# A nanobody against a bacterial coiled-coil protein

A glutamate projects from a helix of the target, a bacterial coiled coil domain-containing protein, at a point where all three binding loops of a nanobody meet. The structures and outcomes described here are computed predictions, and none has been tested by experiment.

Target sequence: MLTKDEYVAQIKVQLDEWSKEIDKLQERGHEIKEDARVKYEEQLVALRAKREEGEKKLEEVQAAAENNWEQFKMESDRVWEAFKDSFDTFKSHFK

Starting nanobody sequence: QLQLVESGGGLVQAGGSLRLSCTASGSAYGMGWFRQGPGKEREFVAVISRSTGNAYYVDSVKGRFTISRDNAKNTLYLQMNSLKSEDTAVYYCAANGLLMGPGDNYWGKGTRVTVSS

In silico complex, binder last:
Amino acid sequence: MLTKDEYVAQIKVQLDEWSKEIDKLQERGHEIKEDARVKYEEQLVALRAKREEGEKKLEEVQAAAENNWEQFKMESDRVWEAFKDSFDTFKSHFK
Amino acid sequence: QLQLVESGGGLVQAGGSLRLSCTASGSAYGMGWFRQGPGKEREFVAVISRSTGNAYYVDSVKGRFTISRDNAKNTLYLQMNSLKSEDTAVYYCAANGLLMGPGDNYWGKGTRVTVSS
């Protein structure tokens, strides 16, 4: 059964991986055509903002009591799923 | 499809040590160990990040178990020290992809660890 500690630990590992991928995308900005570079940077800012929202939701999960954490998990899942969708869409558009 | 093969399980006396290995057929992002004791549900033991090496443990093994990975060999390790009878379980290697959710792991078949008094 998925426990709070297991959920939090796995999301922290995922966050490490996503953060490194976002950094790589930032470094590759010079490979983007000049006329698309502003949009590229704007989308990266939006992606980082979604990640920050997810981090705040994870903090709420971690702080929740064991008998009460599932409702916070539902909110956290929704935020992280939206982040994953945005991340995937970004990578498909700006390879 | 990612394949995971565990090894290193066996019979060991309480207080002893054992090192588990898991070889993956390809590269994975998060990897970890879970265990299932007799009559219990599978439980989280430890996970480790590919890119940072940051590791996270269940409280009951903290200070006794060390998770590590060799990314060049696609191999995950669990060093288990100061073993207790409570650690008796089938240990499963698990791996996660970048866009997979918690609990959506690829799983190995497990390796049995028995800790005798």

With each chain numbered sequentially, rather than by an antibody convention, that glutamate is Glu17. Around it the target presents acidic Asp16 and Glu21, polar Gln10 and Gln14, and nonpolar surface at Ala9, Val13, Trp18 and Phe87. Each candidate is made from the best design so far and compared with it, and all changes are in the binder.

## Arg50Ser and Gly103Met

Both original residues bond to the target through their backbones, Arg50 to Glu17 and Gly103 to Gln10. With serine and methionine in their places, predicted affinity is lower, and the starting design is retained. The candidate has no reliably modelled binding position, so contacts cannot show which change is responsible.

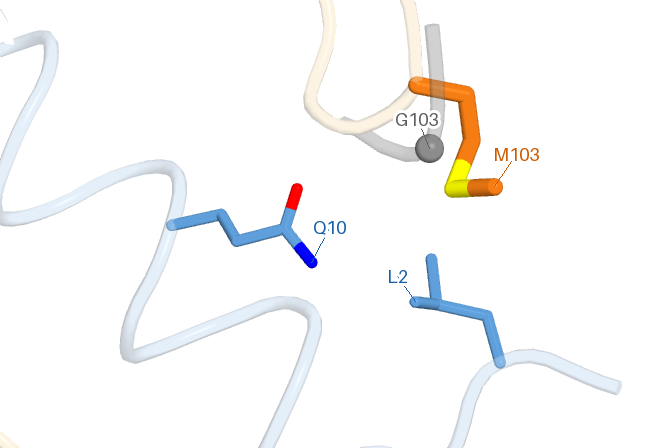
Gly103Met beside target Leu2 and Gln10, with the old side chain in gray, the new one in orange and target residues in blue. The close-ups each come from a single predicted structure, whose polar contacts are dashed; only those that persist from model to model count as bonds in the text.

## Asp104Phe

Asp104, in the binder's third loop, makes no lasting contact with the target. Phenylalanine here is expected to help, and the change is carried forward. The ring rests on target Gln10, while binder Leu99 gains contacts with Glu17 and Glu21 and takes over a backbone bond to Trp18 from its neighbor Leu98. Both the added packing and the removal of a negative charge near an acidic helix may contribute.

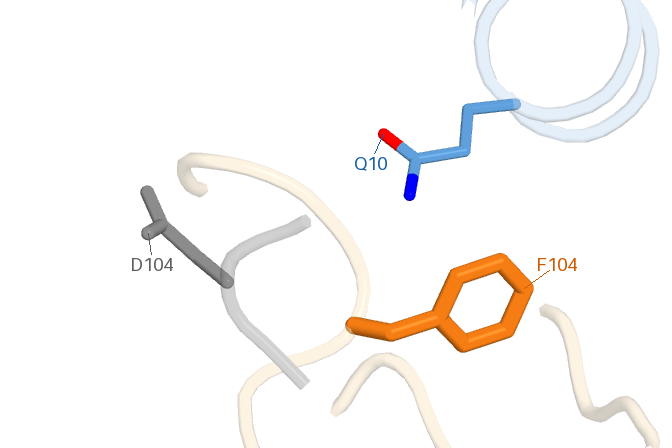
Asp104Phe with target Gln10, the old binder laid onto the new pose.

## Ser49Ala

In the best design so far, binder Ser49 lies against target Asp16 and hydrogen-bonds to it. Removing its hydroxyl is computed to be unfavorable, so serine stays. Alanine touches target Val13 instead, and in this setting a small nonpolar contact seems a poor exchange for the bond.

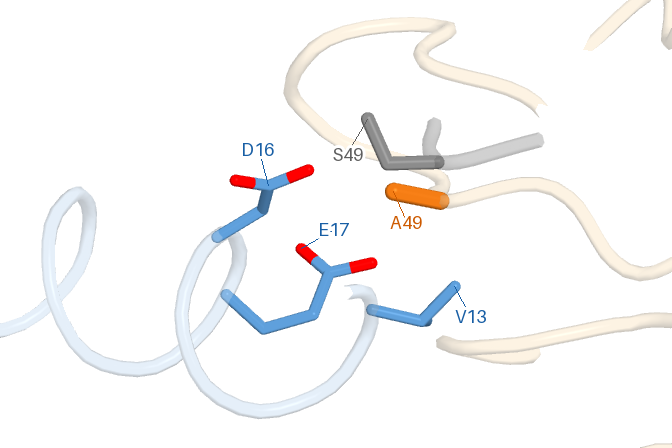
Ser49Ala among target Val13, Asp16 and Glu17.

## Asn54Ser

Binder Asn54 also hydrogen-bonds to target Asp16. Serine leaves predicted affinity about the same and is not adopted. The shorter side chain scarcely reaches the aspartate, which suggests that this particular bond adds little.

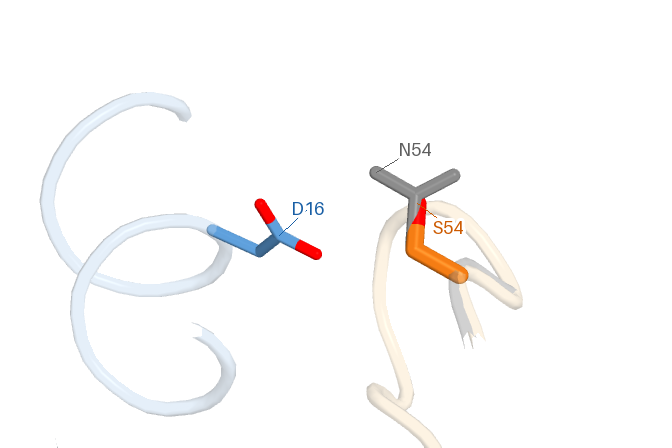
Asn54Ser beside target Asp16.

## Gly30Pro

Gly30, in the binder's first loop, only grazes target Val13 and Glu17. Predicted affinity is higher with proline, which joins Phe104 in the best design so far. Its ring packs against both target residues, and binder Ser49 regains a hydrogen bond to Glu17. Proline probably fills a gap, and its restricted backbone may also steady the loop.

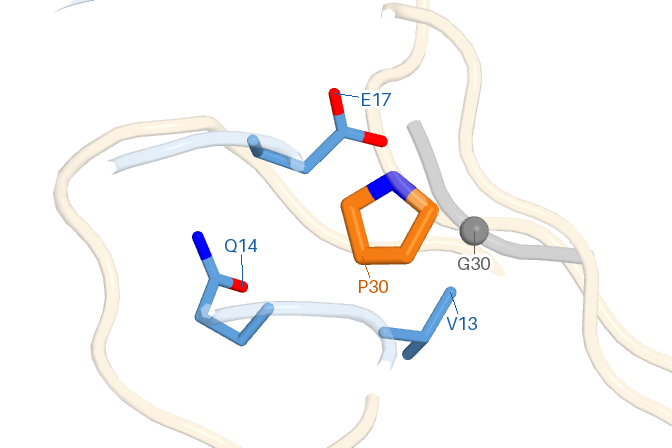
Gly30Pro with target Val13, Gln14 and Glu17.

## Leu99Gly and Gly101Ser

Binder Leu99 rests on target Phe87, while Gly101 lightly brushes Gln14, Trp18 and Lys84. Changing them to glycine and serine is expected to hurt greatly, and neither change is kept. Both new residues make only marginal contact, and the binder's first loop loses packing on Val13 and Glu17. Loss of a hydrophobic anchor is a plausible cause, although the serine may share the blame.

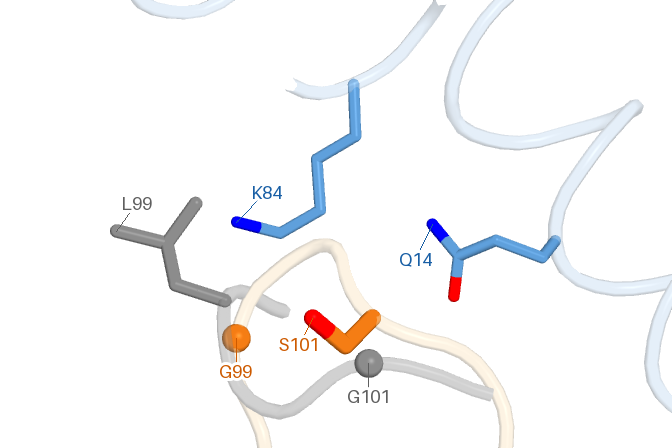
Leu99Gly and Gly101Ser with target Gln14 and Lys84, the old binder laid onto the new pose.

## Pro30Asp and Ser51Tyr

Binder Pro30 covers target Val13 and Glu17. Ser51 bonds to Glu17 through both backbone and hydroxyl, and also touches Lys20. The candidate with aspartate and tyrosine has far lower predicted affinity and is set aside.

New hydrogen bonds do form, from Asp30 to target Gln10, Gln14 and Glu17 (the last through backbone), and from Tyr51 to Glu21 and Lys24. However, the serine's two bonds vanish and a negative charge now sits near Glu17. Either cost could outweigh the gains.

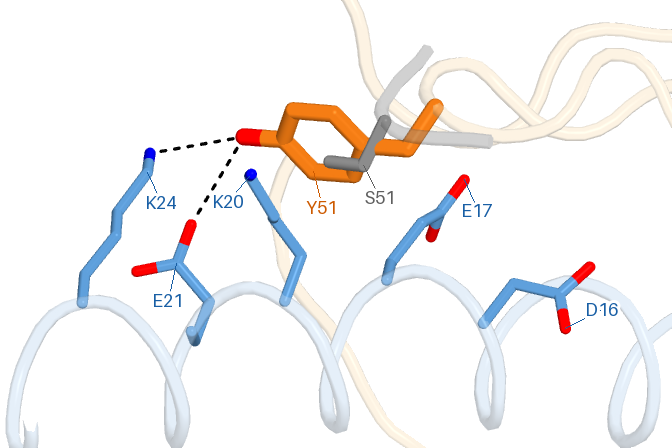
Ser51Tyr with target Asp16, Glu17, Lys20, Glu21 and Lys24.

## Tyr29Ala

Binder Tyr29 lies against target Glu17. Cutting it back to alanine is computed to be strongly unfavorable, and tyrosine remains. The methyl group hardly reaches the glutamate, and binder Pro30 and Ser51 lose their packing on it too. In this design the ring appears to support the contacts of its neighbors.

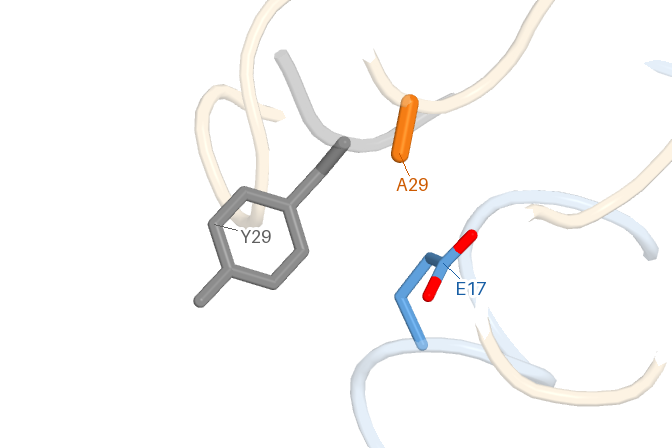
Tyr29Ala beside target Glu17.

## Tyr29His

Histidine puts a smaller, more polar ring where binder Tyr29 meets target Glu17. Predicted affinity is much lower, so the change is dropped. Histidine makes only a glancing contact, and binder Pro30 and Leu98 cease to pack on Glu17. Aromatic character alone apparently cannot reproduce the fit of tyrosine.

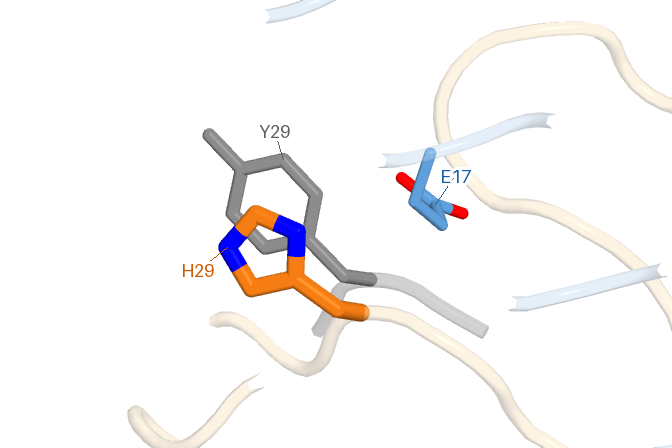
Tyr29His beside target Glu17.

## Gly103Asn and Phe104Arg

Both binder positions face target Gln10, which Gly103 skims and Phe104 presses against. Asparagine and arginine together are expected to hurt badly and are not retained. No dependable arrangement of the complex emerges. Losing the ring or the glycine's backbone freedom could matter, but there are no contacts to decide between them.

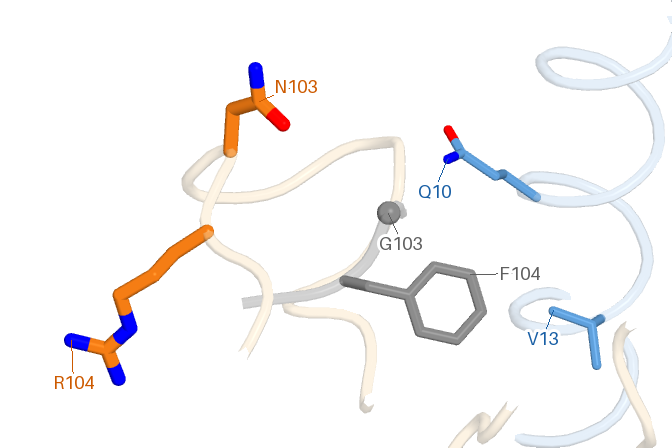
Gly103Asn and Phe104Arg with target Gln10 and Val13, the variant laid onto the earlier design's pose.

## Pro102Met

Binder Pro102 sits on target Ile11 and Trp18. Methionine gives far lower predicted affinity, and proline is kept. The new side chain touches the same two residues, but the loop's other contacts shift, with binder Leu98 losing its backbone bonds to target Gln14 and Trp18. Proline's value therefore probably lies in shaping the loop as well as in supplying nonpolar surface.

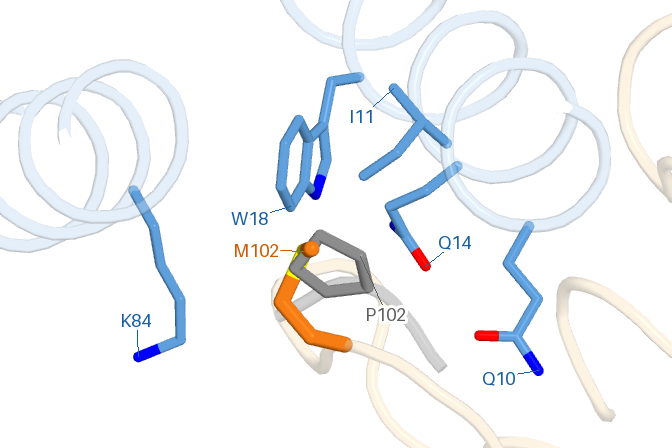
Pro102Met among target Gln10, Ile11, Gln14, Trp18 and Lys84.

## Tyr29Gly and Leu98Tyr

Binder Tyr29 touches target Glu17. Leu98 contacts Glu17, Trp18, Glu21 and Phe87, with backbone bonds to Gln14 and Trp18. Glycine at 29 with tyrosine at 98 is computed to be favorable, and this candidate becomes the best design so far.

Tyr98 lies on Glu17 and hydrogen-bonds to Glu21, while Gly29 makes almost no contact. Binder Leu99 gains packing on Glu17 and Trp18, and Phe104 loses its packing on Gln10. Since the other replacements of Tyr29 fare poorly, the new tyrosine may compensate for the old one, though neither change is tested alone.

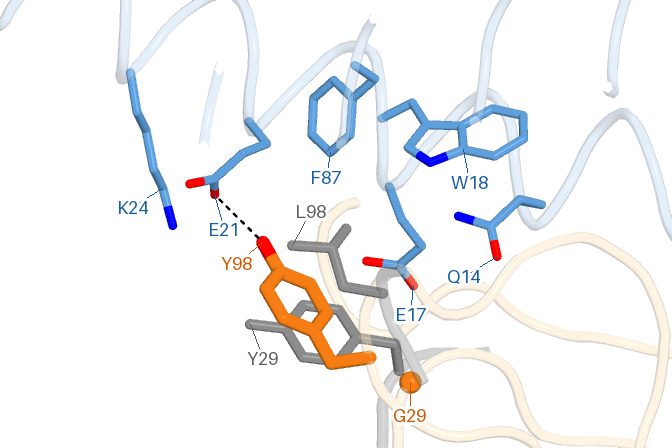
Tyr29Gly and Leu98Tyr with target Gln14, Glu17, Trp18, Glu21, Lys24 and Phe87.

## Ser51Ile

Binder Ser51 still makes two hydrogen bonds to target Glu17 and touches Lys20. With isoleucine, predicted affinity is sharply lower, so serine stays. Packing against both target residues survives, but both bonds disappear. The position seems to need a small hydrogen-bond donor, in keeping with the earlier candidate carrying Tyr51.

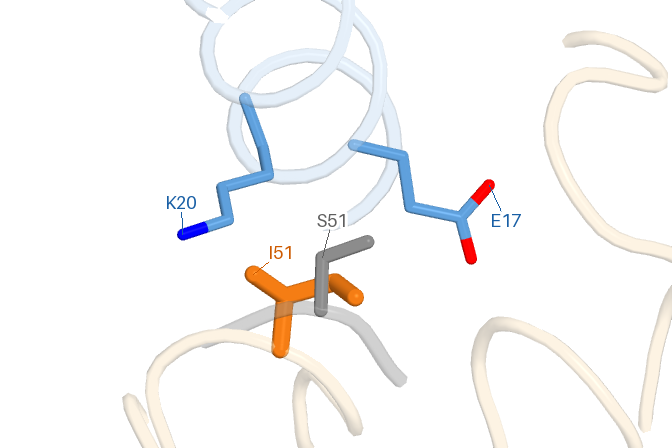
Ser51Ile with target Glu17 and Lys20.

## Gly101Ser

The backbone of binder Gly101 now bonds to target Gln14. Serine, this time on its own, is expected to hurt and is not adopted. It contacts target Lys84 in place of Gln14, and binder Tyr98 loses its hold on Glu17 and Glu21. Even a small side chain may displace this closely fitted loop.

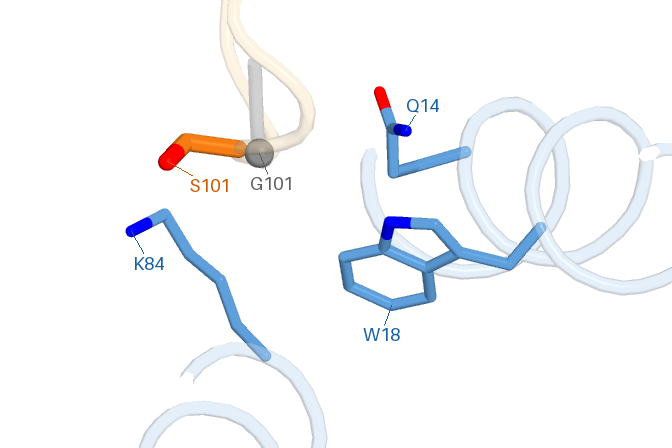
Gly101Ser with target Gln14, Trp18 and Lys84.

## Pro30Gly

This change restores the starting residue where binder Pro30 meets target Val13 and Glu17. The reversal is computed to be unfavorable, and proline remains. Glycine forms a backbone bond to Glu17 but gives up the packing, and binder Arg50 loses its own bond to that glutamate. The ring's fit appears to matter with either tyrosine or glycine next door.

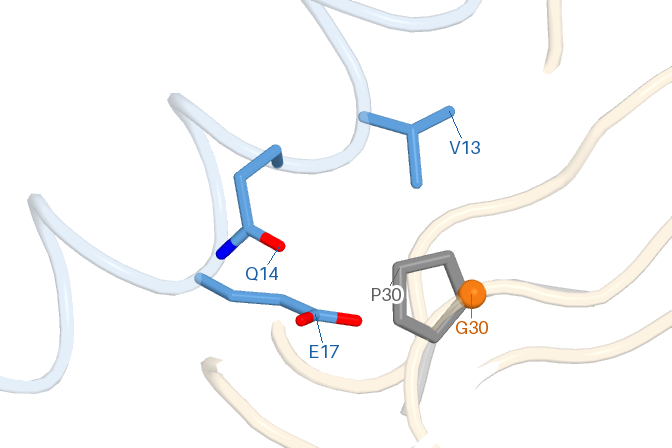
Pro30Gly with target Val13, Gln14 and Glu17.

## Ser49Ala alongside Gly29, Pro30 and Tyr98

Binder Ser49 now touches target Asp16 and directs its hydrogen bond to Glu17. Predicted affinity is essentially unchanged with alanine, and the best design so far stands. The bond is lost, but the Asp16 contact persists, unlike in the earlier Ser49Ala candidate. The worth of this hydroxyl seems to depend on the surrounding interface.

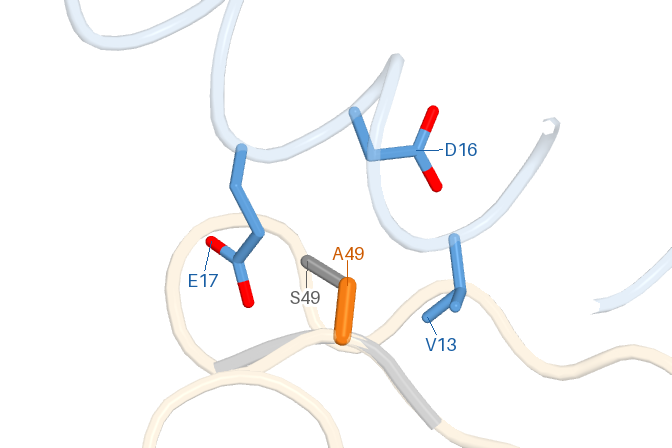
Ser49Ala with target Val13, Asp16 and Glu17.

## Tyr98Arg

Arginine brings a positive charge to the position where binder Tyr98 covers target Glu17 and bonds to Glu21. Predicted affinity is lower, and tyrosine is retained. Arginine finds no stable partner, and binder Leu99 loses packing on Glu17 and Trp18. A complementary charge on a flexible chain apparently cannot replace a well-seated side chain.

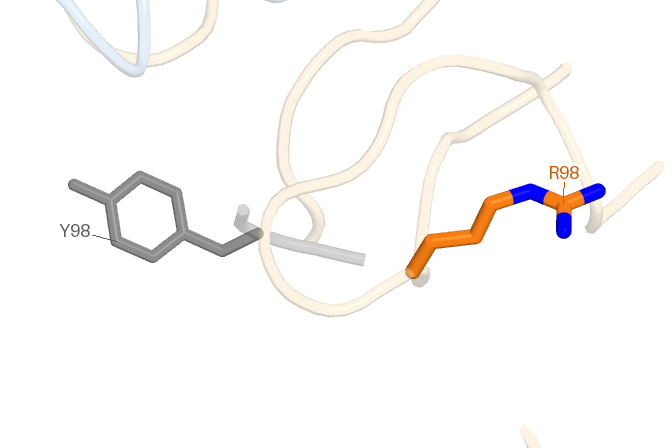
Tyr98Arg, with the old binder laid onto the new pose and no target residue close enough to be drawn.

## Ile48Val

Binder Ile48 has only a faint contact with target Val13. Shortening it to valine is computed to be about neutral, and isoleucine stays. The contact remains just as faint, as expected for a position that contributes little directly to the interface.

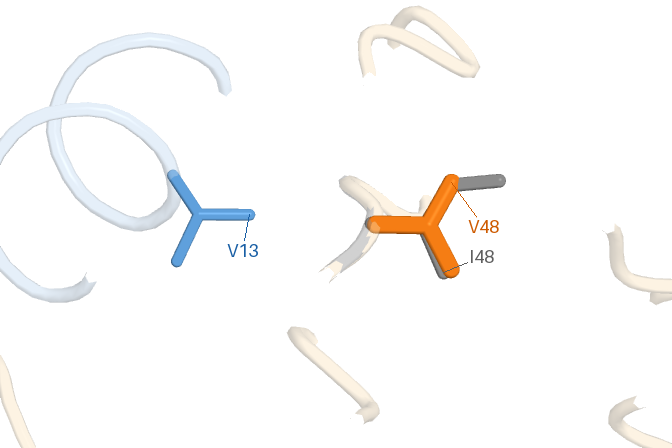
Ile48Val near target Val13.

## Val47Trp

Val47, in the binder's framework, nestles against target Ala9 and Val13. Tryptophan is expected to hurt severely and is rejected. The binder can no longer be placed on the target with confidence. A likely explanation, without contacts to confirm it, is that the bulky indole cannot fit the space valine occupies.

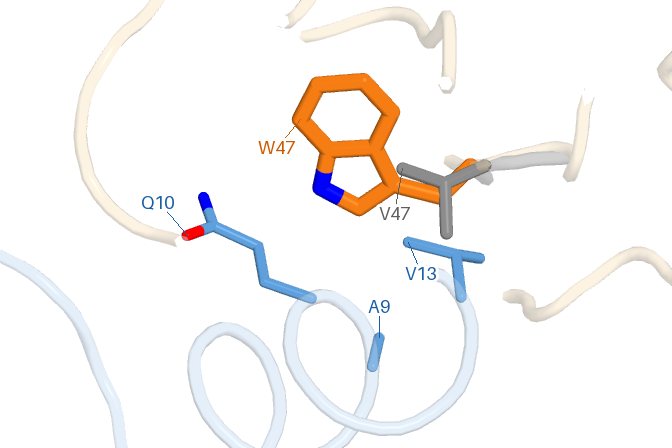
Val47Trp with target Ala9, Gln10 and Val13.

## The resulting design

The best design overall is the candidate that adds Tyr29Gly and Leu98Tyr to Asp104Phe and Gly30Pro. Its predicted affinity is far higher than that of the start, and its interface is modelled with confidence.

Final sequence: QLQLVESGGGLVQAGGSLRLSCTASGSAGPMGWFRQGPGKEREFVAVISRSTGNAYYVDSVKGRFTISRDNAKNTLYLQMNSLKSEDTAVYYCAANGYLMGPGFNYWGKGTRVTVSS

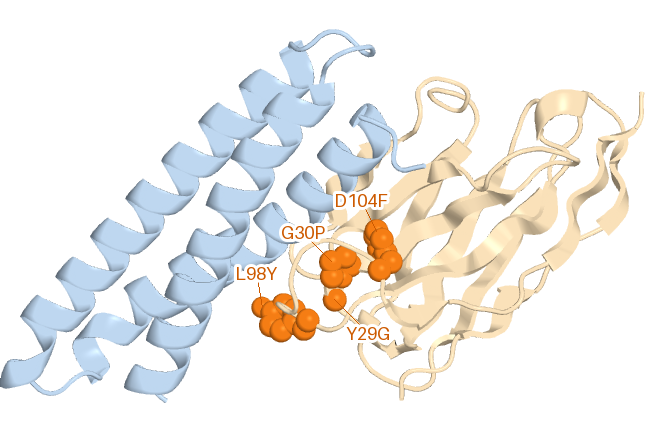
The whole final complex, with the target in pale blue, the binder in pale orange and the side chains that differ from the start as orange spheres.

## What this target wants from a binder

The predictions favor surrounding target Glu17 with uncharged groups that pack against it or donate hydrogen bonds. On the binder, that means proline at 30, serine at 51 and a tyrosine against the glutamate, best supplied at 98 with glycine at 29. Binder Thr52, Asn54 and Tyr56 bond to neighboring Asp16, although the Asn54 bond appears dispensable.

On either side, the predictions favor nonpolar side chains of suitable size: a compact valine at binder position 47 over target Ala9 and Val13, and leucine at 99 over Trp18 and Phe87. Binder Gly101 and Pro102 seem to preserve the third loop's fit. Phenylalanine is preferred to aspartate at 104, even though its contact with target Gln10 does not persist.

The predictions disfavor great bulk at 47, loss of the hydrogen bonds at 51, arginine at 98, and removal of Tyr29 without a compensating change. An acidic side chain near target Glu17 and replacement of binder Gly103 are also suspect, though both are seen only in paired changes.